Client: The target is a pyridoxamine 5'-phosphate oxidase N-terminal domain-containing protein from Actinomycetota: MTTLDALGRSRYVSLTTYRKDGTAVATPVWHAVADGELVVWTRSDAWKVKRIRNNGKVVVTACDVRGRIAQGAPSAEGTARLVEEATALDRIRKLLSRKYTWQFWLVSWPARVVRRGKQPHTGIVVTF

The starting binder is a nanobody, numbered sequentially along its chain: ELQLVESGGGLVQAGGSLTVSCAASGDISGIIYMGWSRQAPGKERELVAEILYGGTTTYADTVKGRFTISRDNAKNTLYLQMNSLKPEDTAMYYCAATDVYGGDLEFHWGQGTQVTVSG

The predicted pose of the binder on its target:
Amino acid sequence: MTTLDALGRSRYVSLTTYRKDGTAVATPVWHAVADGELVVWTRSDAWKVKRIRNNGKVVVTACDVRGRIAQGAPSAEGTARLVEEATALDRIRKLLSRKYTWQFWLVSWPARVVRRGKQPHTGIVVTF
Amino acid sequence: ELQLVESGGGLVQAGGSLTVSCAASGDISGIIYMGWSRQAPGKERELVAEILYGGTTTYADTVKGRFTISRDNAKNTLYLQMNSLKPEDTAMYYCAATDVYGGDLEFHWGQGTQVTVSG
């Protein structure tokens, strides 16, 4: 089993991005692996988006729902690009919907979006 | 915006029982994990019990068979029923939750409720 396959089988991954001064910042995310790539769907105003816009270097590490990393967890270095085009975002949403099923639809439900206000989303695509 | 408020702590005699509660409020629709941790003075915070949205529960070995975690989704409240309490269970008990917001997992703590077991 490849490292990417192991990352895809993990329910969550910790996505490490870097500040301008090189400081690593790791945050757990929903993700999917497809076509040799790892995809993430996040808010456009998230700090990880700003960090990736400046520096596309990332590390992806399997983690639990609290973001904890077990000894020997699969991990890989990659290059992240941002996607905001509607077709690309739709692909990412469909991949996450297939993986997280009703949980994805529950948190994306229109009532939650209305209560928090609509936020633009940005896709993150990681190649290895 | 997610808020977690613990209650129900207090003083109880060894061998006794106590239930602590955690009310979740604010934007609760993305909660996919809740759990209880505790911290005794001078010690690190340790996981006690956890429940995933699907109902799977996990317990620390030190509390298995004595403590029961449960969740009332209608009241958005997490419970920890503590039976056969020991002085070693004395600690501040913290509620925790993971919320998914825009595809990101955000972990939250409550302020804690004190449980003191005498005798």

Where do they meet?

Consultant: The binder's CDR3 lies against a hydrophobic patch formed by target Y12, P28, V29, W30 and V65, and makes polar contacts with target T42 and K48. CDR1 also reaches target V65 and R66, while CDR2 meets target W102. All structures and binding outcomes here are computed predictions, not measurements.

Client: What does the mutation L105→I do in CDR3?

Consultant: The modelled interaction gets much weaker. Binder L105 sits in the hydrophobic patch, its backbone hydrogen-bonded to that of target P28. Isoleucine yields no reliable pose, perhaps because its branch next to the backbone fits the patch poorly.

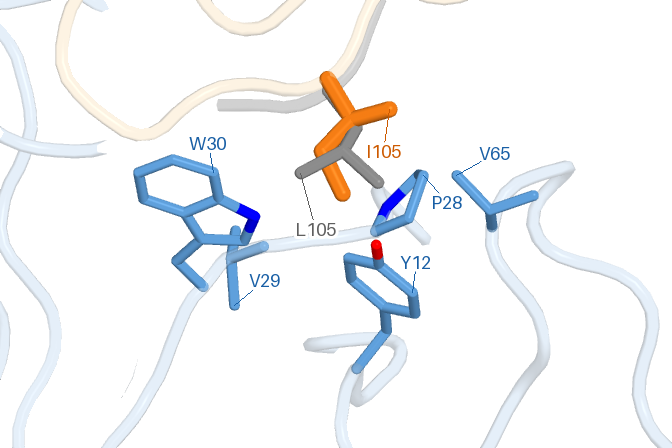
L105→I, with the old side chain in gray, the new in orange, and target Y12, P28, V29, W30 and V65 in blue. The close-ups each come from a single predicted structure, whose polar contacts are dashed; a bond that most other predictions lack is treated as absent in the text.

Client: What about V100→P + D104→P?

Consultant: This candidate is predicted to bind far worse and cannot be placed with confidence. Binder V100 contacts target W30 and makes a backbone hydrogen bond to R112, while binder D104 bonds to target T42 and K48. Prolines remove backbone NH groups and, here, the aspartate's charge, so either mutation could be responsible.

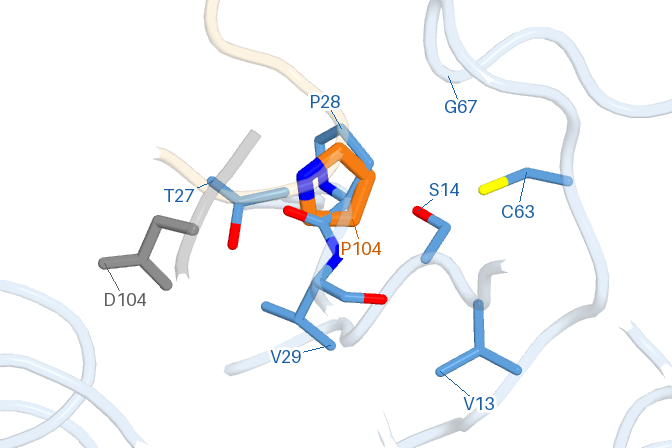
D104→P, laid onto the parent sequence's pose near target T27, P28 and V29.

Client: And V100→F by itself?

Consultant: Predicted binding falls sharply, with no dependable pose. The binder's compact valine rests against target W30, where a phenyl ring may lack room.

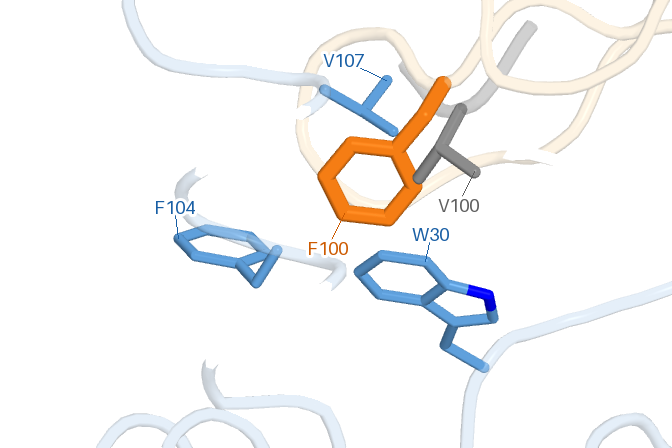
V100→F beside target W30, F104 and V107.

Client: How does S29→N + L105→H fare?

Consultant: The modelled interaction is far weaker and its geometry uncertain. In CDR1, binder S29 originally hydrogen-bonds to target R112. A polar histidine plausibly suits the hydrophobic patch less well than leucine, but the two effects cannot be separated.

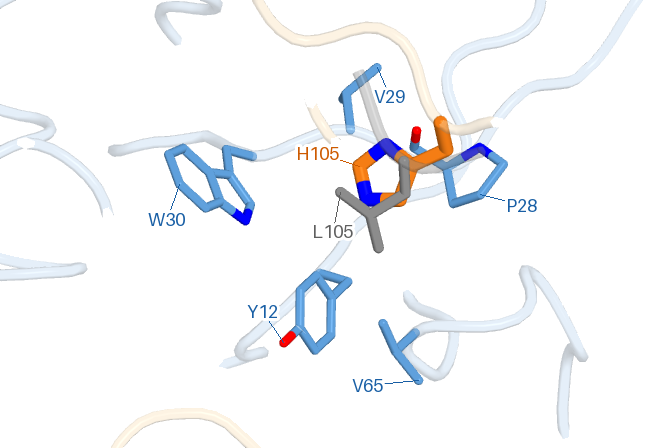
L105→H among target Y12, P28, V29, W30 and V65.

Client: What happens with F107→L in CDR3?

Consultant: It is predicted to bind better and becomes the parent sequence, on which further candidates build. The binder's phenylalanine lies against target R66, whereas leucine only grazes it. Binder Y33 gains a hydrogen bond to that arginine, though binder V100 loses its bond to target R112. The smaller side chain may let the arginine settle differently.

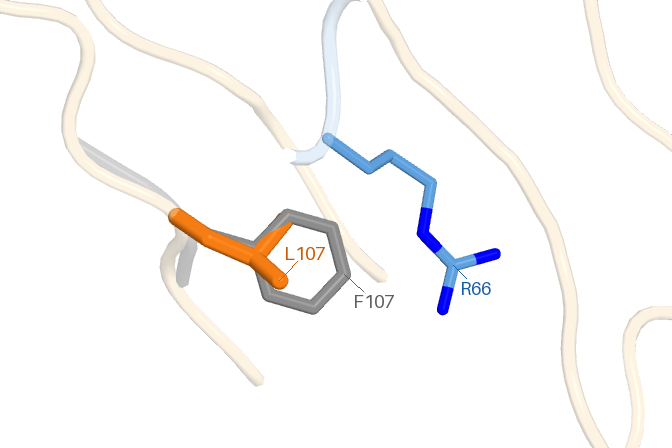
F107→L next to target R66.

Client: What about D27→E + G103→E?

Consultant: That pair is predicted to bind much worse, leaving no trustworthy pose. In the parent sequence, D27 in CDR1 forms a salt bridge with target R115, and binder G103 pairs backbone to backbone with target W30. A side chain could disturb that close approach, although neither mutation is isolated.

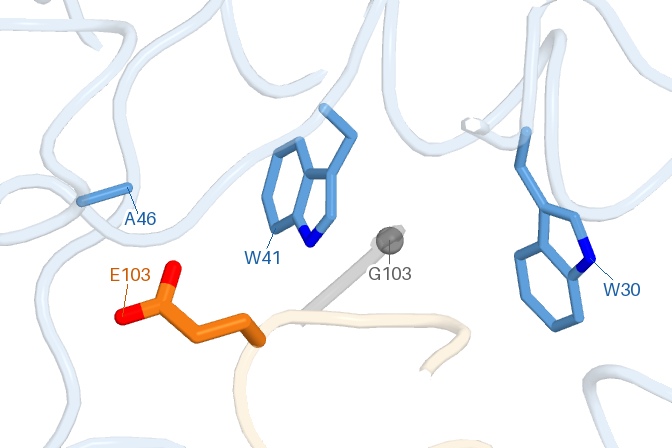
G103→E, laid onto the parent sequence's pose near target W30, W41 and A46.

Client: And G102→R in CDR3?

Consultant: The modelled interaction weakens greatly. Binder G102 only skims target W41, T42, R43 and H121. The arginine candidate has no reliable placement, so repulsion from target R43 is just a possibility.

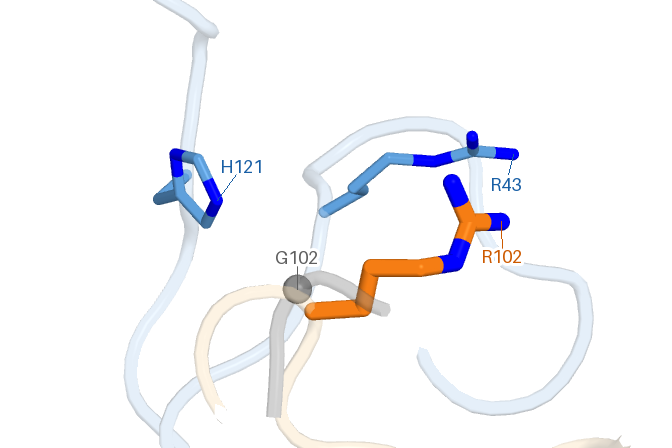
G102→R near target R43 and H121.

Client: How does D27→E + G102→Y compare?

Consultant: The modelled interaction gets stronger, and both mutations enter the parent sequence. The pose shifts, binder Y102 lies against target T42, R43 and H121, and binder Y53 picks up target L106. Binder E27 keeps only faint contact with target R115 in place of the salt bridge. An uncharged ring filling space left by glycine is a likely explanation, but the credit belongs to the pair.

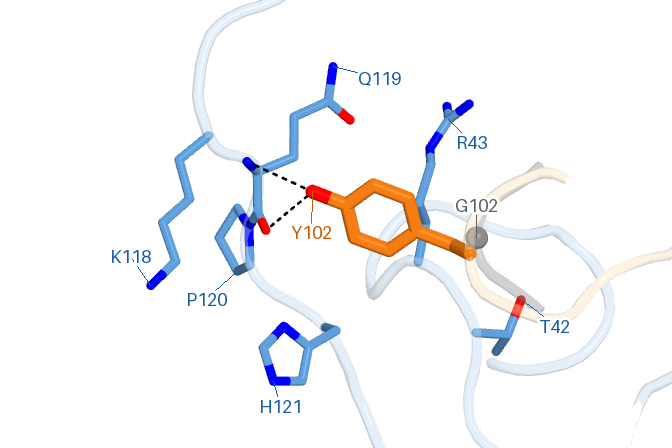
G102→Y with target T42, R43, Q119 and H121.

Client: What if L107→F restores the phenylalanine now?

Consultant: Predicted binding is essentially unchanged, so leucine stays. The ring regains its packing against target R66, while binder Y33 loses its hydrogen bond there and binder E50 loses a salt bridge to target R68. These may offset each other, and leucine's advantage seems to depend on the surrounding sequence.

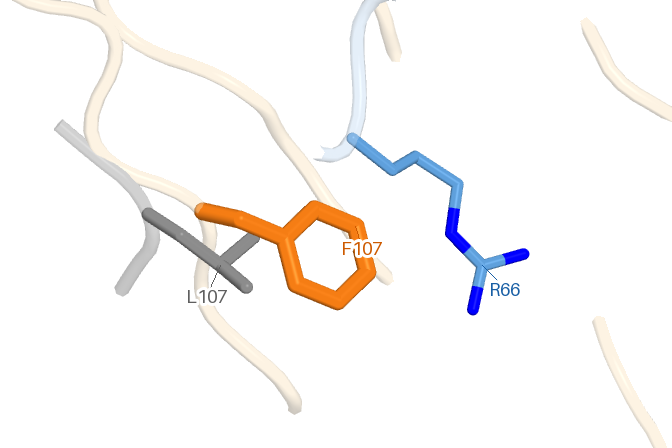
L107→F next to target R66.

Client: What about T98→F + D104→Q?

Consultant: The candidate is predicted to bind far worse, with no convincing pose. In CDR3, binder T98 touches target V65 and hydrogen-bonds to its backbone. Phenylalanine lacks that hydroxyl, and neutral glutamine cannot replace binder D104's salt bridge to target K48. Either loss might matter.

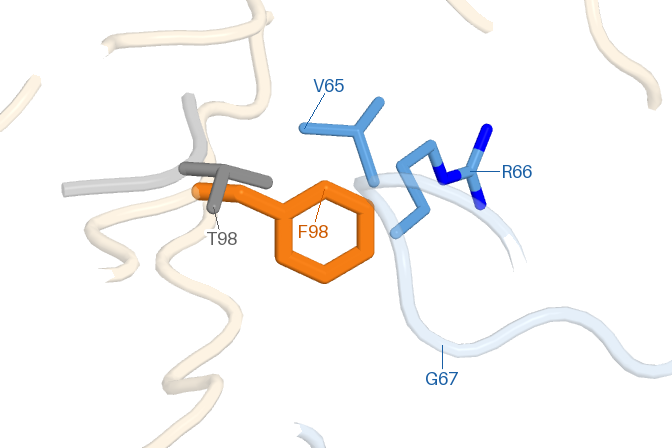
T98→F, laid onto the parent sequence's pose near target V65, R66 and G67.

Client: And L105→V?

Consultant: The modelled interaction gets weaker. Valine keeps the backbone bond to target P28 and most of the patch, but no longer reaches target V65, suggesting it is too short. Binder Y33 and E50 also lose their polar links to target R66 and R68, despite some added packing elsewhere.

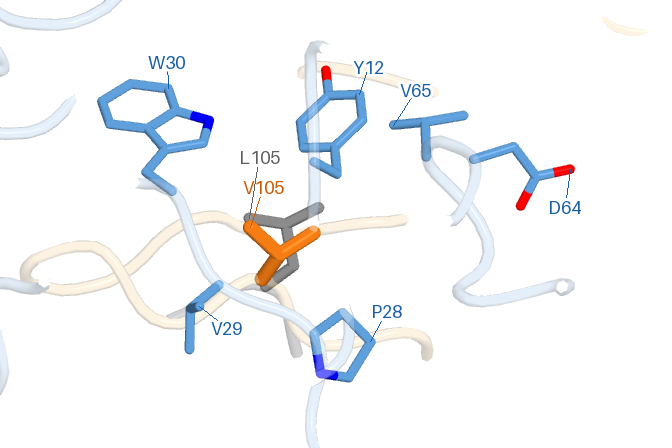
L105→V among target Y12, P28, V29, W30 and V65.

Client: What does Y101→D do in CDR3?

Consultant: Predicted binding stays about level, and tyrosine is retained. Packing against target R43 gives way to a salt bridge with target R112, while binder Y102 and G103 gain contacts with target W41. Either a ring or an acid seems acceptable among these arginines.

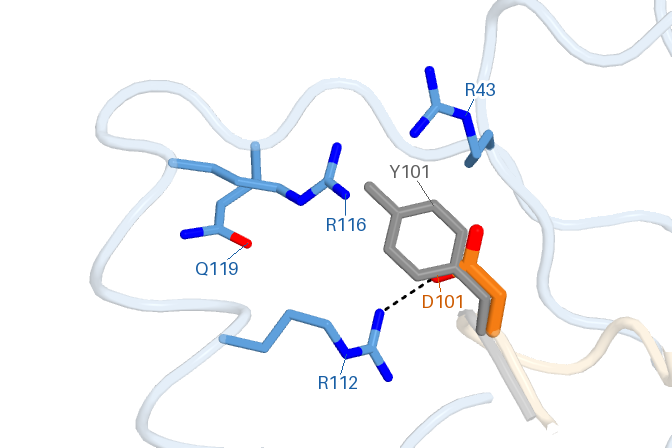
Y101→D near target R43, R112, R116 and Q119.

Client: How about G30→F in CDR1?

Consultant: This is predicted to bind better and becomes the parent sequence. Glycine merely brushes target V107, whereas phenylalanine covers target W102, Q103, L106 and V107, probably burying a largely hydrophobic helical surface. CDR3 also gains contacts with target W41 and G117, although binder I32 and T98 lose some packing.

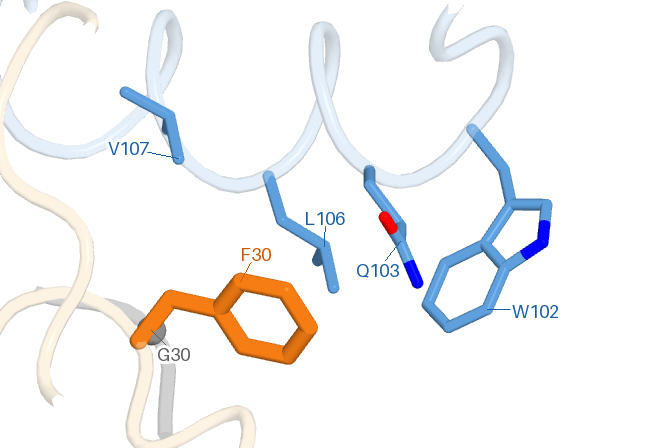
G30→F against target W102, Q103, L106 and V107.

Client: And next door, S29→G?

Consultant: Predicted binding gets worse. Binder S29 has only a glancing contact with target V107, and glycine has no steady partner, so local contacts explain little. Binder Y101 and Y102 lose hydrogen bonds to the target backbone at G117 and Q119, possibly because a more flexible CDR1 alters the seating.

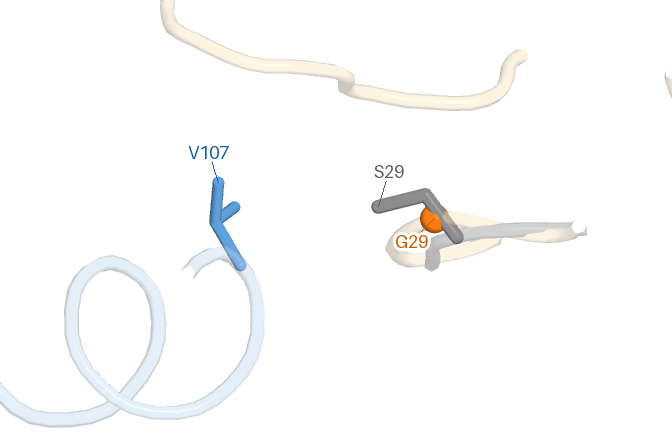
S29→G near target V107.

Client: What comes of G103→M + L105→M?

Consultant: The modelled interaction becomes much weaker. Binder M103 touches target W30, W41, L96 and F104 but lacks glycine's backbone bonds. Binder M105 covers the patch without the bond to target P28, and binder F30 and T98 lose contacts too. Added packing apparently cannot replace backbone pairing, though each mutation's share is unknown.

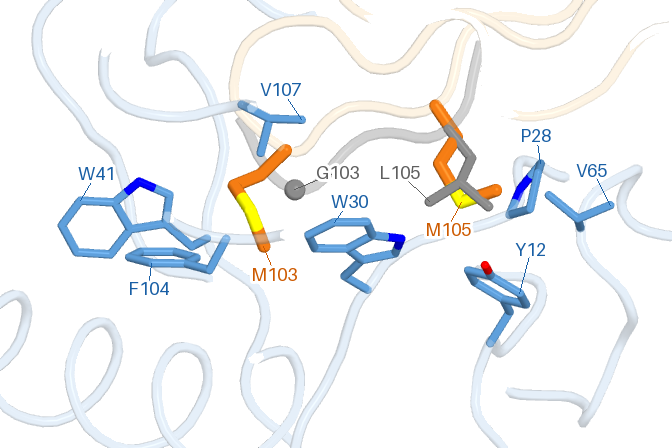
G103→M + L105→M with target Y12, P28, W30, W41, V65 and F104.

Client: What about F30→Y + Y33→F?

Consultant: That candidate is predicted to bind far worse. Binder Y30 gains a hydrogen bond to target Q103 but leaves W102. Binder F33 still lies against target V65 and R66, but has no hydroxyl to bond with the arginine. Binder I32 also loses target V65, and a new salt bridge from binder E50 to target R66 does not appear to compensate. Either CDR1 mutation could be the cause.

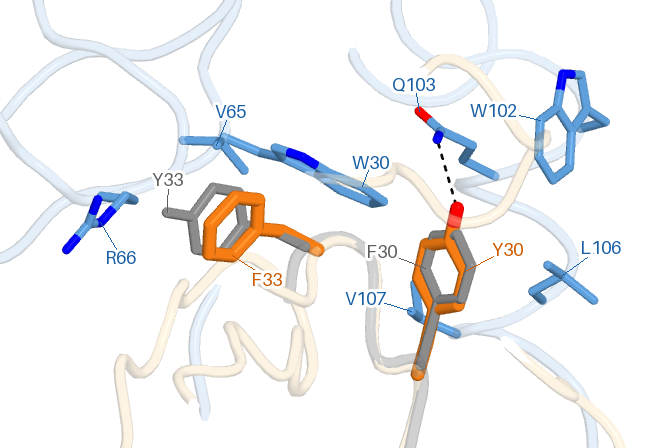
F30→Y + Y33→F with target V65, R66, W102, Q103, L106 and V107.

Client: And L105→W?

Consultant: The modelled interaction gets far weaker. Tryptophan touches the same patch as leucine but loses the backbone bond to target P28, while binder F30 loses target W102, Q103 and L106. The bulky ring may push the binder out of position.

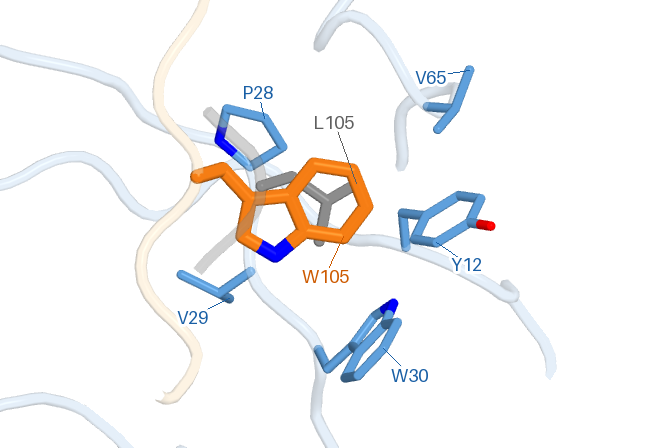
L105→W among target Y12, P28, V29, W30 and V65.

Client: Which candidate is best overall?

Consultant: The one carrying D27→E + G30→F + G102→Y + F107→L, which has a confidently modelled interface and is predicted to bind far better than the start: ELQLVESGGGLVQAGGSLTVSCAASGEISFIIYMGWSRQAPGKERELVAEILYGGTTTYADTVKGRFTISRDNAKNTLYLQMNSLKPEDTAMYYCAATDVYYGDLELHWGQGTQVTVSG

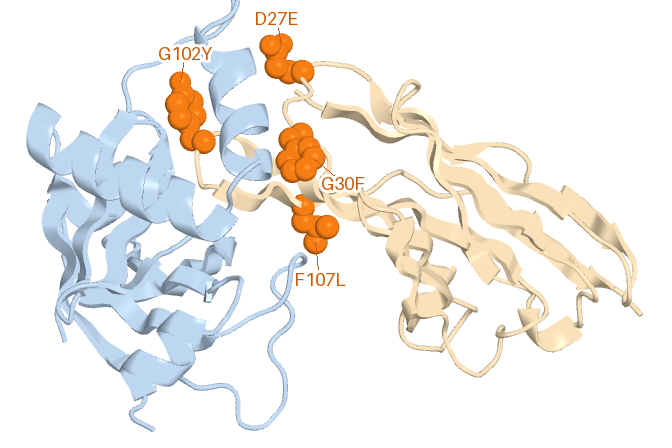
The whole final complex, with the target in pale blue, the binder in pale orange and side chains that differ from the start as orange spheres.

Client: What does this target want from a binder?

Consultant: The predictions favor a CDR3 whose backbone pairs with the target. Binder L105 bonds to target P28 and fits the hydrophobic patch better than isoleucine, valine or tryptophan. Binder G103 pairs with target W30 and W41, binder D104 supplies an acid for target K48, and binder T98 and Y33 offer hydroxyls to target V65 and R66, although support for these four comes from paired mutations.

Aromatic rings are favored at two further spots: binder F30 on the target's helical surface and, with E27 alongside, binder Y102 near target R43 and H121. Binder positions 101 and 107 are more tolerant. The predictions argue against phenylalanine at binder position 100, arginine at 102, glycine at 29, and mutations that disrupt CDR3's backbone hydrogen bonds to target P28, W30 and W41.